User: The target is the GTP cyclohydrolase 1 type 2 homolog from Campylobacter.

Target sequence: MKTGEIYEILNATAPFCDAEAWDNSGLMLGNLDDEISKIYLSLDVTSELVREAEADSLFVVHHPLIFSPLKSLDPRLYPANLIYDMIRKNISLIAMHTNFDKHVLNGFVAREILKFEITDEREFLVFMRADLSFEALCAQIKRKLGIEHLRAVKTKNFIRNIALCTGSGSELNQSLGVDCFITGDIKYHAALQNLENGVSLIDINHFESERYFGRALAPFLQKSEIEVIISEQKNPFTYY

Starting nanobody, numbered sequentially along the chain: EVQLVESGGGLVQAGGSLRLSCVASGIDLEDDLLAWYRQPPGNERDWVATIVDEVTTYADSVKGRFTVSRDNAKNTLYLQMNSLEPEDTATYYCWDVSKRIWGQGTLVTVSS

Computed backbone of the complex, before any changes:
Amino acid sequence: MKTGEIYEILNATAPFCDAEAWDNSGLMLGNLDDEISKIYLSLDVTSELVREAEADSLFVVHHPLIFSPLKSLDPRLYPANLIYDMIRKNISLIAMHTNFDKHVLNGFVAREILKFEITDEREFLVFMRADLSFEALCAQIKRKLGIEHLRAVKTKNFIRNIALCTGSGSELNQSLGVDCFITGDIKYHAALQNLENGVSLIDINHFESERYFGRALAPFLQKSEIEVIISEQKNPFTYY
Amino acid sequence: EVQLVESGGGLVQAGGSLRLSCVASGIDLEDDLLAWYRQPPGNERDWVATIVDEVTTYADSVKGRFTVSRDNAKNTLYLQMNSLEPEDTATYYCWDVSKRIWGQGTLVTVSS
């Protein structure tokens, strides 16, 4: 089976042209005419994934391994070390990043994982009805995402509506008209601004909010003739 | 002979509804990944919606207005189009993405 056939399926799932202008979604290593034997789905390319993968495979990842233009390739350093190893194994790479966030991932996490009633979807944002106390909302999110401890900014006791963006979405919190905004990678000053503006926040972490990438994508690929493997990636953070 | 045939297009007023059908012959749609695309006059073919099993995805321009569904017993893919706007005017194509087979298209014209 050729990489180009999988590329067409992915493009029909979430068009690559819908990725943000600053993004690097699409074919990143290899070419569309390459023959491939297996597909690995992962949040990122990691050394463990490259080591375990069969030669002549295709990786479909959420986060582009090559995000900014490379001026040099030092094989001792990330990401070049992984690029060299993948080339040696004849592994192709496609990223499904912001186009996938828009069309599939945020909606999947809201609908299938968190299971709130969706009231609207716009680009990266999913709007939902909560109708919970702040403490009950946090408890449900911890349980559904498997997060032991949340960072949060509480400004209201009762939360009627919420907005979600998985990963790092603090910049999207601009007059959304919700009681609580939920995203990952919330920086200190974003938290302070929202505290002072009376907007509640819940930090769901980047990894824990997006690790569902393979589960969300697999249904679109598992009808193909080729074996699809969902790779488990470890959280780069360890908590002490 | 394998083919996909779309039907249900036509002229409709803005705000109206149409239901498009795509009937497969010579193949079974079953569990295939299926999509609707549209080509506005003078423009390139744009993605509209995709379905696999019970999972659906939609272009932002049609979310909340269009619904893709399938009936495996009738070997048919559907597109229910509500709240139609003049910008929805296009030739609509079904695509069996899994088997790489396109239909021939059905014209939808939405008048203001």

Expert: All structures and binding changes here come from a model's prediction of each variant's interface, not from measurement.

User: The binder's Arg100, in CDR3, rests against the target's Glu5. Would the binder bind better or worse after R100S?

Expert: Far worse, by the prediction. The model finds no reliable placement for this design. Serine probably lacks the reach and positive charge that suit this acidic part of the target.

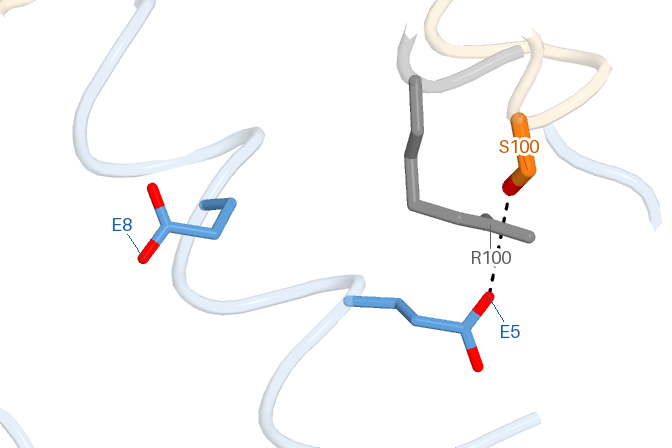
R100S near the target's Glu5 and Glu8, with the old side chain gray, the new one orange and target residues blue. In every panel, a dashed line is a polar contact in that particular model; the description keeps to bonds found in a majority of the models.

User: The binder's Leu33, in CDR1, touches the target's Phe220, while Val52, in CDR2, meets the target's Pro219, Phe220 and Lys223. Rate L33G with V52H as positive, negative or null for affinity.

Expert: Strongly negative in the model, which leaves the complex uncertain. Glycine removes a hydrophobic side chain and histidine adds a polar ring, so either could spoil the packing around Phe220.

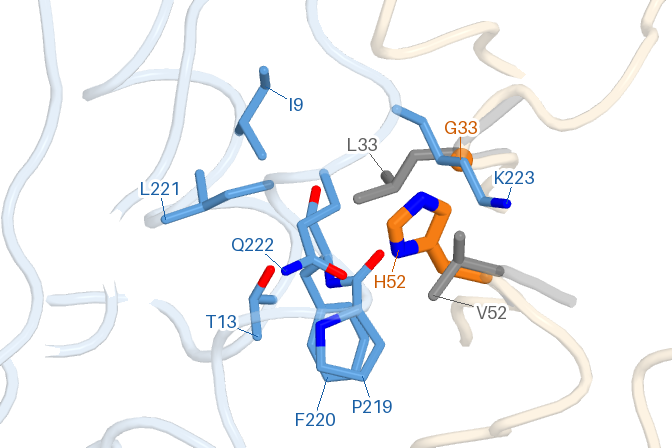
L33G and V52H overlaid on the baseline pose, near the target's Pro219, Phe220 and Lys223.

User: Consider D31F with T50F. The binder's Asp31, in CDR1, lies against the target's Lys223, and Thr50, in CDR2, hydrogen-bonds to the target's Ala12 backbone. Does the pair raise, lower or preserve binding?

Expert: It lowers predicted binding sharply, and no dependable arrangement emerges. Phenylalanine supplies neither aspartate's charge nor threonine's hydroxyl, and either loss could matter.

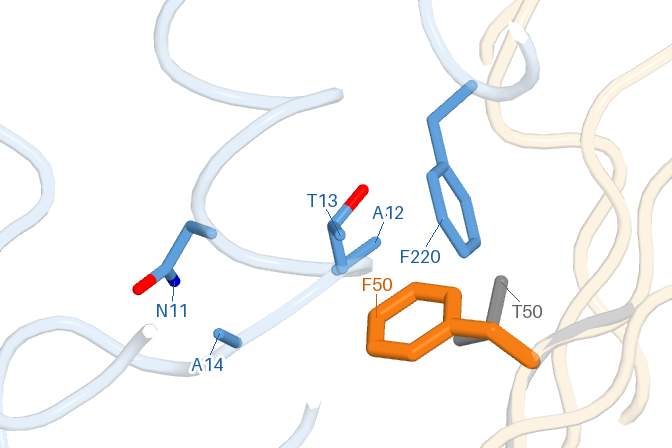
T50F overlaid on the baseline pose, near the target's Ala12, Thr13 and Phe220.

User: The binder's Leu33 and CDR2 residue Thr57 both touch the target's Phe220, and Thr57 hydrogen-bonds to the target's Thr13 backbone. Is the binder worse than the baseline after L33W with T57L?

Expert: Yes, it is predicted to bind far worse, with no clear position on the target. Tryptophan may crowd the site and leucine cannot keep the side-chain hydrogen bond, but their effects cannot be separated.

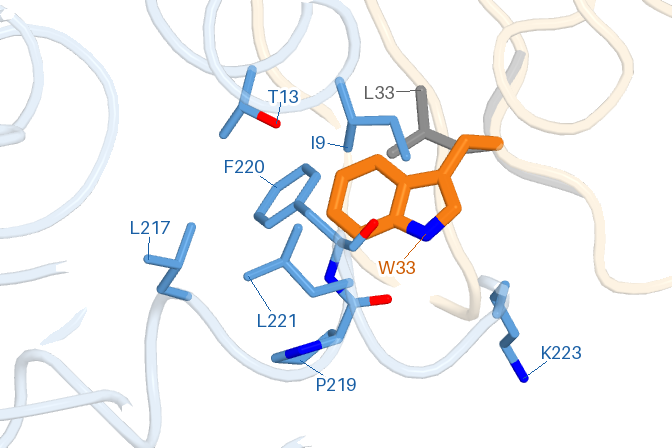
L33W overlaid on the baseline pose, near the target's Ile9, Thr13 and Phe220.

User: Would binding be better or worse after D31T alone, which replaces the aspartate beside the target's Lys223?

Expert: Much worse, the prediction suggests. The model cannot place this design with confidence. Threonine is polar and similar in size, so the missing negative charge near the lysine is a likely cause.

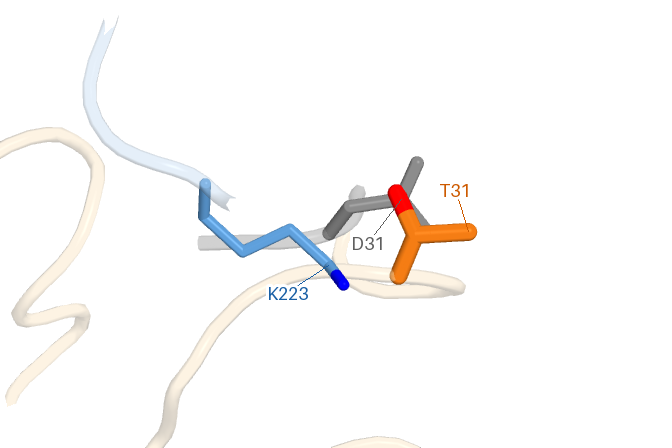
D31T beside the target's Lys223.

User: Rate D31F with V52G as positive, negative or null. Both old residues touch the target's Lys223, and Val52 also meets its Pro219 and Phe220.

Expert: Negative, by a wide predicted margin. There is no trustworthy complex to inspect, but the design gives up both a charge near the lysine and hydrophobic packing beside it, and either could contribute.

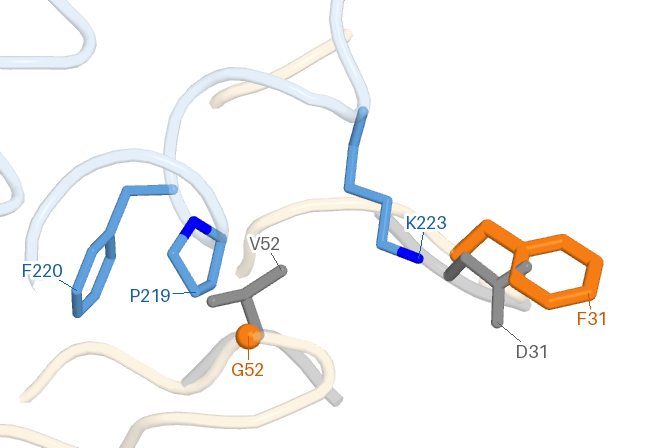
D31F and V52G overlaid on the baseline pose, near the target's Pro219, Phe220 and Lys223.

User: Consider T57A with R100L. The binder's Thr57 bonds to the target's Thr13 backbone and touches its Phe220, while Arg100 meets the target's Glu5. Is binding raised, lowered or preserved?

Expert: Lowered, according to the model, and the binder's placement is uncertain. Alanine drops the hydrogen-bonding hydroxyl and leucine drops the positive charge, so neither swap can be singled out.

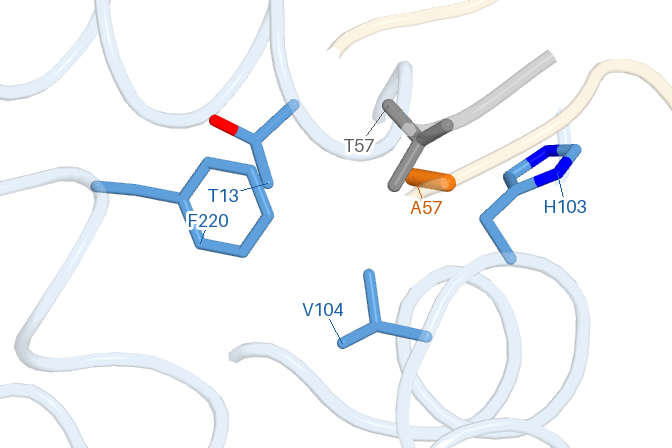
T57A among the target's Thr13, His103, Val104 and Phe220.

User: Is the binder worse than the baseline after R100Y, which replaces the arginine lying against the target's Glu5?

Expert: Yes, far worse in the prediction, with no convincing fit. Tyrosine is large but neutral, which suggests that bulk cannot stand in for arginine's charge. The starting design remains the baseline.

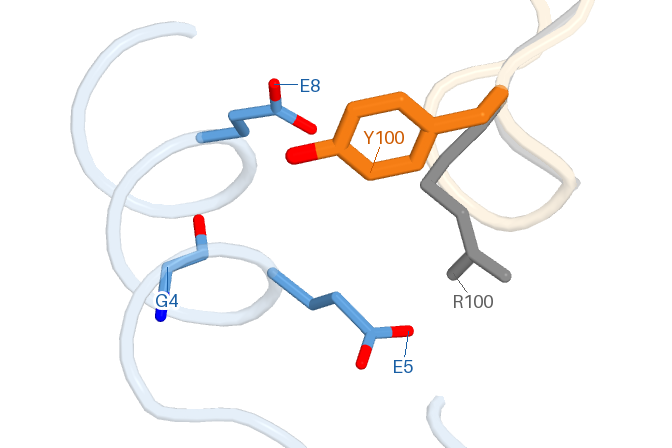
R100Y overlaid on the baseline pose, near the target's Gly4, Glu5 and Glu8.

User: The binder's Val55, in CDR2, touches the target's Phe220. Would it bind better or worse after V55I?

Expert: Better, by the prediction, and this design becomes the baseline. Ile55 touches the target's Pro219 as well as Phe220, although the binder's Asp31 no longer packs against the target's Lys223. The extra carbon probably covers more of this hydrophobic helix surface.

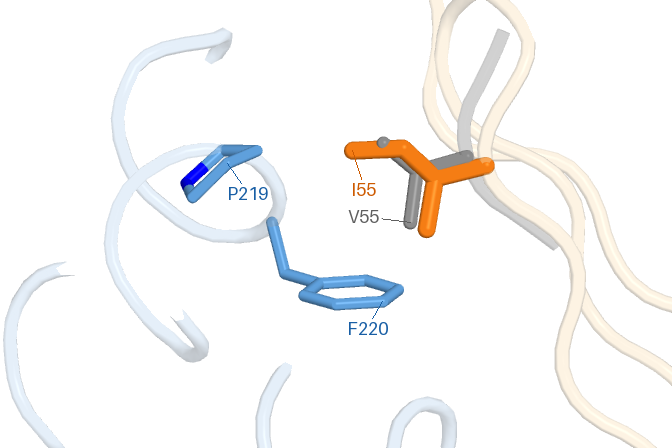
V55I beside the target's Pro219 and Phe220.

User: In this baseline, the binder's Asp31 forms a salt bridge with the target's Lys223. Rate D31I as positive, negative or null for affinity.

Expert: Negative in the model, which gives no reliable binding geometry. Isoleucine cannot form that bridge. Together with D31T, this points to a need for negative charge here.

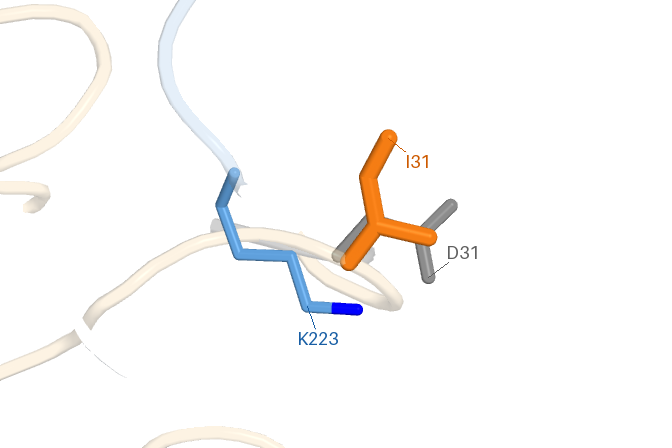
D31I beside the target's Lys223.

User: Consider S98R in CDR3, where the binder's serine only grazes the target's Lys223. Does it raise, lower or preserve binding?

Expert: It raises predicted binding and joins V55I in the baseline. Arg98 lies against the target's Ile9 and Lys223 and hydrogen-bonds to the Lys223 backbone. The binder's Leu33 also gains contact with Ile9. Since arginine and lysine are both positive, the benefit probably comes from reach and hydrogen bonding.

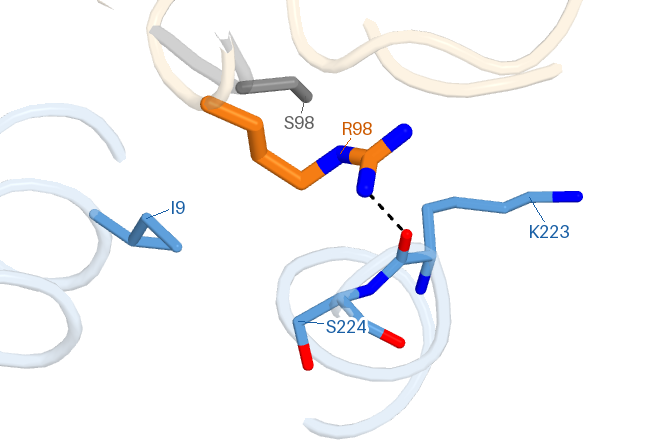
S98R near the target's Ile9, Lys223 and Ser224.

User: The binder's Arg100 now forms a salt bridge with the target's Glu8. Is the binder worse than the baseline after R100G?

Expert: Yes, it is expected to bind worse. Gly100 makes no consistent contact with the target, and the binder's Leu33 loses touch with the target's Ile9. Losing the positive charge would explain this and fits the serine, leucine and tyrosine designs too.

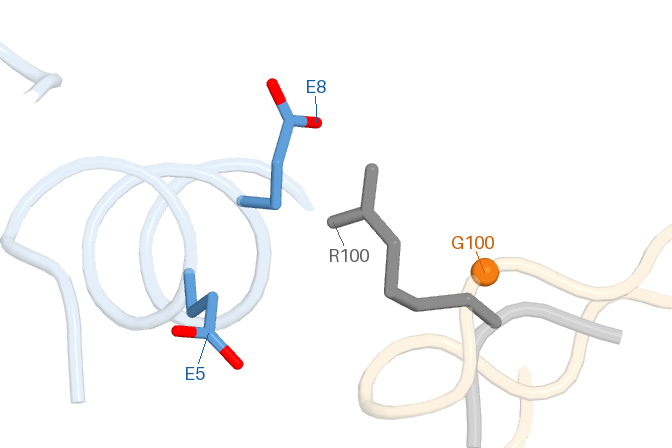
R100G near the target's Glu5 and Glu8.

User: The binder's Leu33 touches the target's Ile9 and Phe220, and Val52 touches the target's Pro219 and Phe220. Would binding be better or worse after L33Y with V52I?

Expert: Worse, the model suggests. Tyr33 keeps leucine's partners, adds the target's Lys223, and hydrogen-bonds to the target backbone at Phe220, Lys223 and Ser224. Ile52 trades Pro219 for Lys223, and the binder's Asp53 gains a hydrogen bond to the target's Gln222.

However, the binder's Trp47 loses its hydrogen bond to the target's Ala12 backbone, and the binder's Arg98 stops packing against Lys223. The larger side chains may shift the binder at a cost that outweighs the new contacts, though the contacts alone do not settle this.

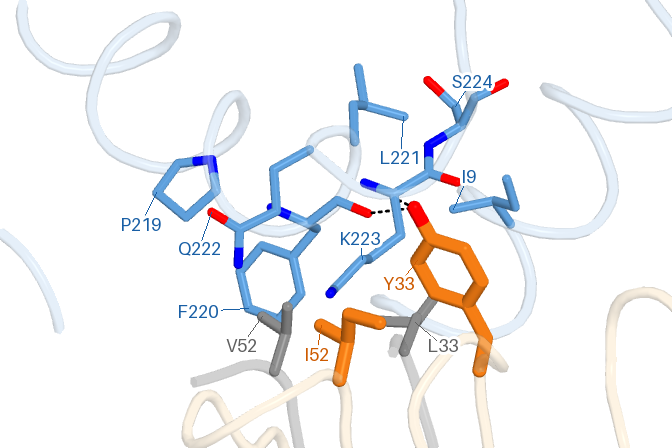
L33Y and V52I near the target's Ile9 and Pro219 through Ser224.

User: The binder's Val97, in CDR3, sits against the target's Ile9 and Ala12. Rate V97N as positive, negative or null.

Expert: Strongly negative for predicted affinity, with no well-defined complex. Asparagine's polar amide is probably a poor match for those nonpolar side chains.

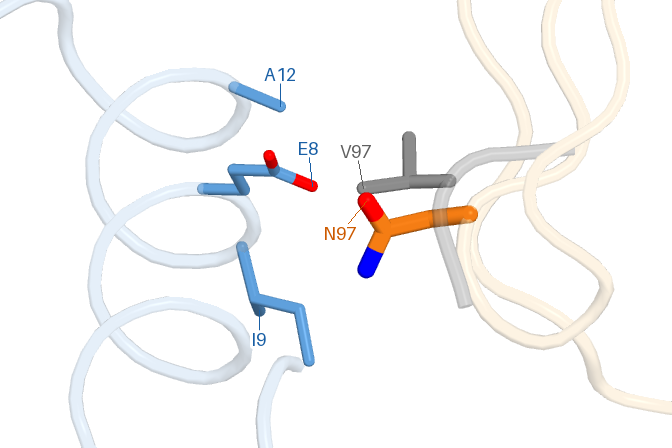
V97N overlaid on the baseline pose, near the target's Glu8, Ile9 and Ala12.

User: Consider T50L. The binder's Thr50 hydrogen-bonds to the target's Ala12 backbone and now touches its Phe220. Does the swap raise, lower or preserve binding?

Expert: It lowers computed binding greatly, leaving the binder's position unresolved. Like the earlier phenylalanine, leucine is bulkier and has no hydroxyl, so this spot seems to need a small hydrogen-bond donor.

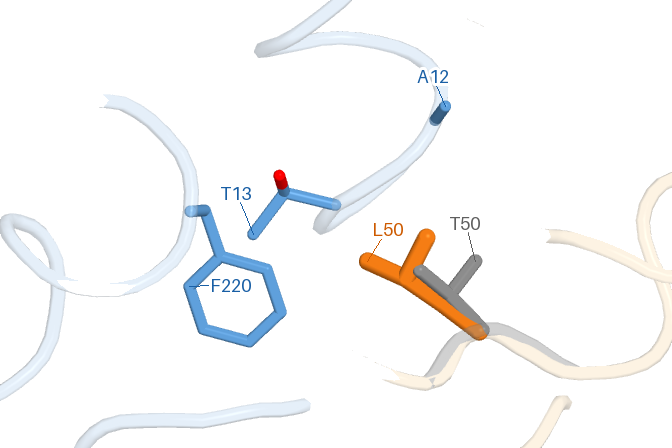
T50L overlaid on the baseline pose, near the target's Ala12, Thr13 and Phe220.

User: The binder's Arg98 touches the target's Ile9 and Lys223 and bonds to the Lys223 backbone. Is the binder worse than the baseline after R98Y?

Expert: No, it is predicted to bind better, and Tyr98 enters the baseline. It keeps both packing partners, adds the target's Ser224, and hydrogen-bonds to the target's Phe220 backbone instead. Tyrosine probably offers the reach that serine lacks, with a broad ring and no positive charge beside the lysine.

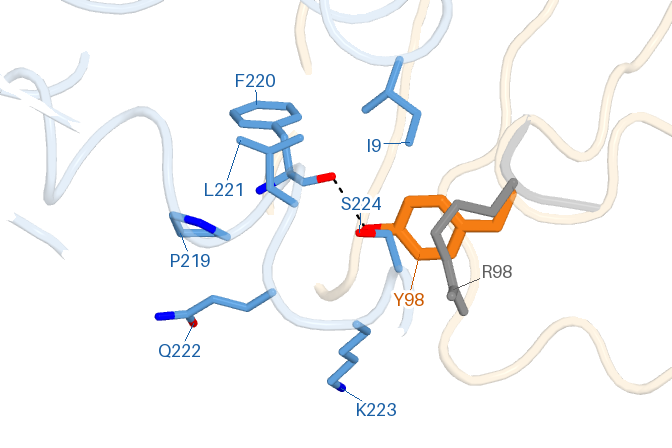
R98Y near the target's Ile9, Phe220, Lys223 and Ser224.

User: In CDR2, the binder's Ile55 touches the target's Pro219 and Phe220, and Tyr58 hydrogen-bonds through its own backbone to the target's His103. Would binding be better or worse after I55W with Y58K?

Expert: Better in the prediction, so both swaps are kept. Trp55 retains isoleucine's contacts and extends to the target's Phe108 and Glu112, while Lys58 makes the same backbone bond as tyrosine. Wider packing by tryptophan is a plausible reason, but neither swap is tested alone, so the gain belongs to the pair.

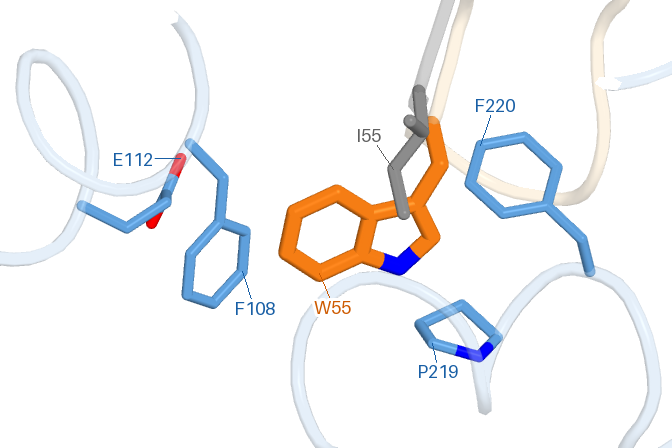
I55W among the target's Phe108, Glu112, Pro219 and Phe220.

User: Which design is best overall?

Expert: The one carrying V55W, Y58K and S98Y relative to the start. It is predicted to bind far better than the starting nanobody, with a confidently modelled interface.

Its sequence: EVQLVESGGGLVQAGGSLRLSCVASGIDLEDDLLAWYRQPPGNERDWVATIVDEWTTKADSVKGRFTVSRDNAKNTLYLQMNSLEPEDTATYYCWDVYKRIWGQGTLVTVSS

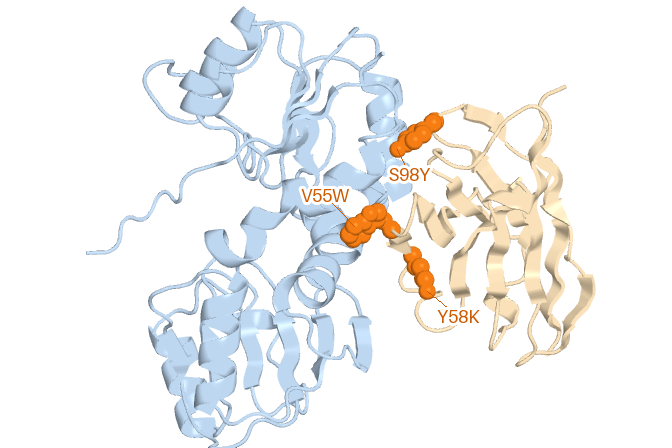
The whole final complex, with the target pale blue, the binder pale orange, and the binder's Trp55, Lys58 and Tyr98 as orange spheres.

User: What does this target want from a binder?

Expert: The predictions favor hydrophobic cover over the target's helical surface at Ile9, Ala12, Pro219 and Phe220. The binder's Leu33, Val52 and Val97 supply it with modest aliphatic side chains. Binder positions 55 and 98 have room for more: a larger hydrophobic residue at 55, and at 98 a long side chain that both packs and donates a hydrogen bond, with tyrosine the best of those tried.

They also favor keeping the surrounding polar contacts. The binder's Asp31 and Arg100 form salt bridges with the target's Lys223 and Glu8, and the binder's small Thr50 bonds to the target's Ala12 backbone. The binder's Trp47, Asp53 and Thr57 make polar contacts too, though the first two are never swapped and Thr57 changes only in pairs.

The predictions argue against removing the charge at binder position 31 or 100, putting a bulky nonpolar residue at 50, or placing a polar amide at 97. Every paired swap involving 33 or 52 also lowers predicted binding, even when it adds hydrogen bonds, so leucine and valine remain the favored choices there.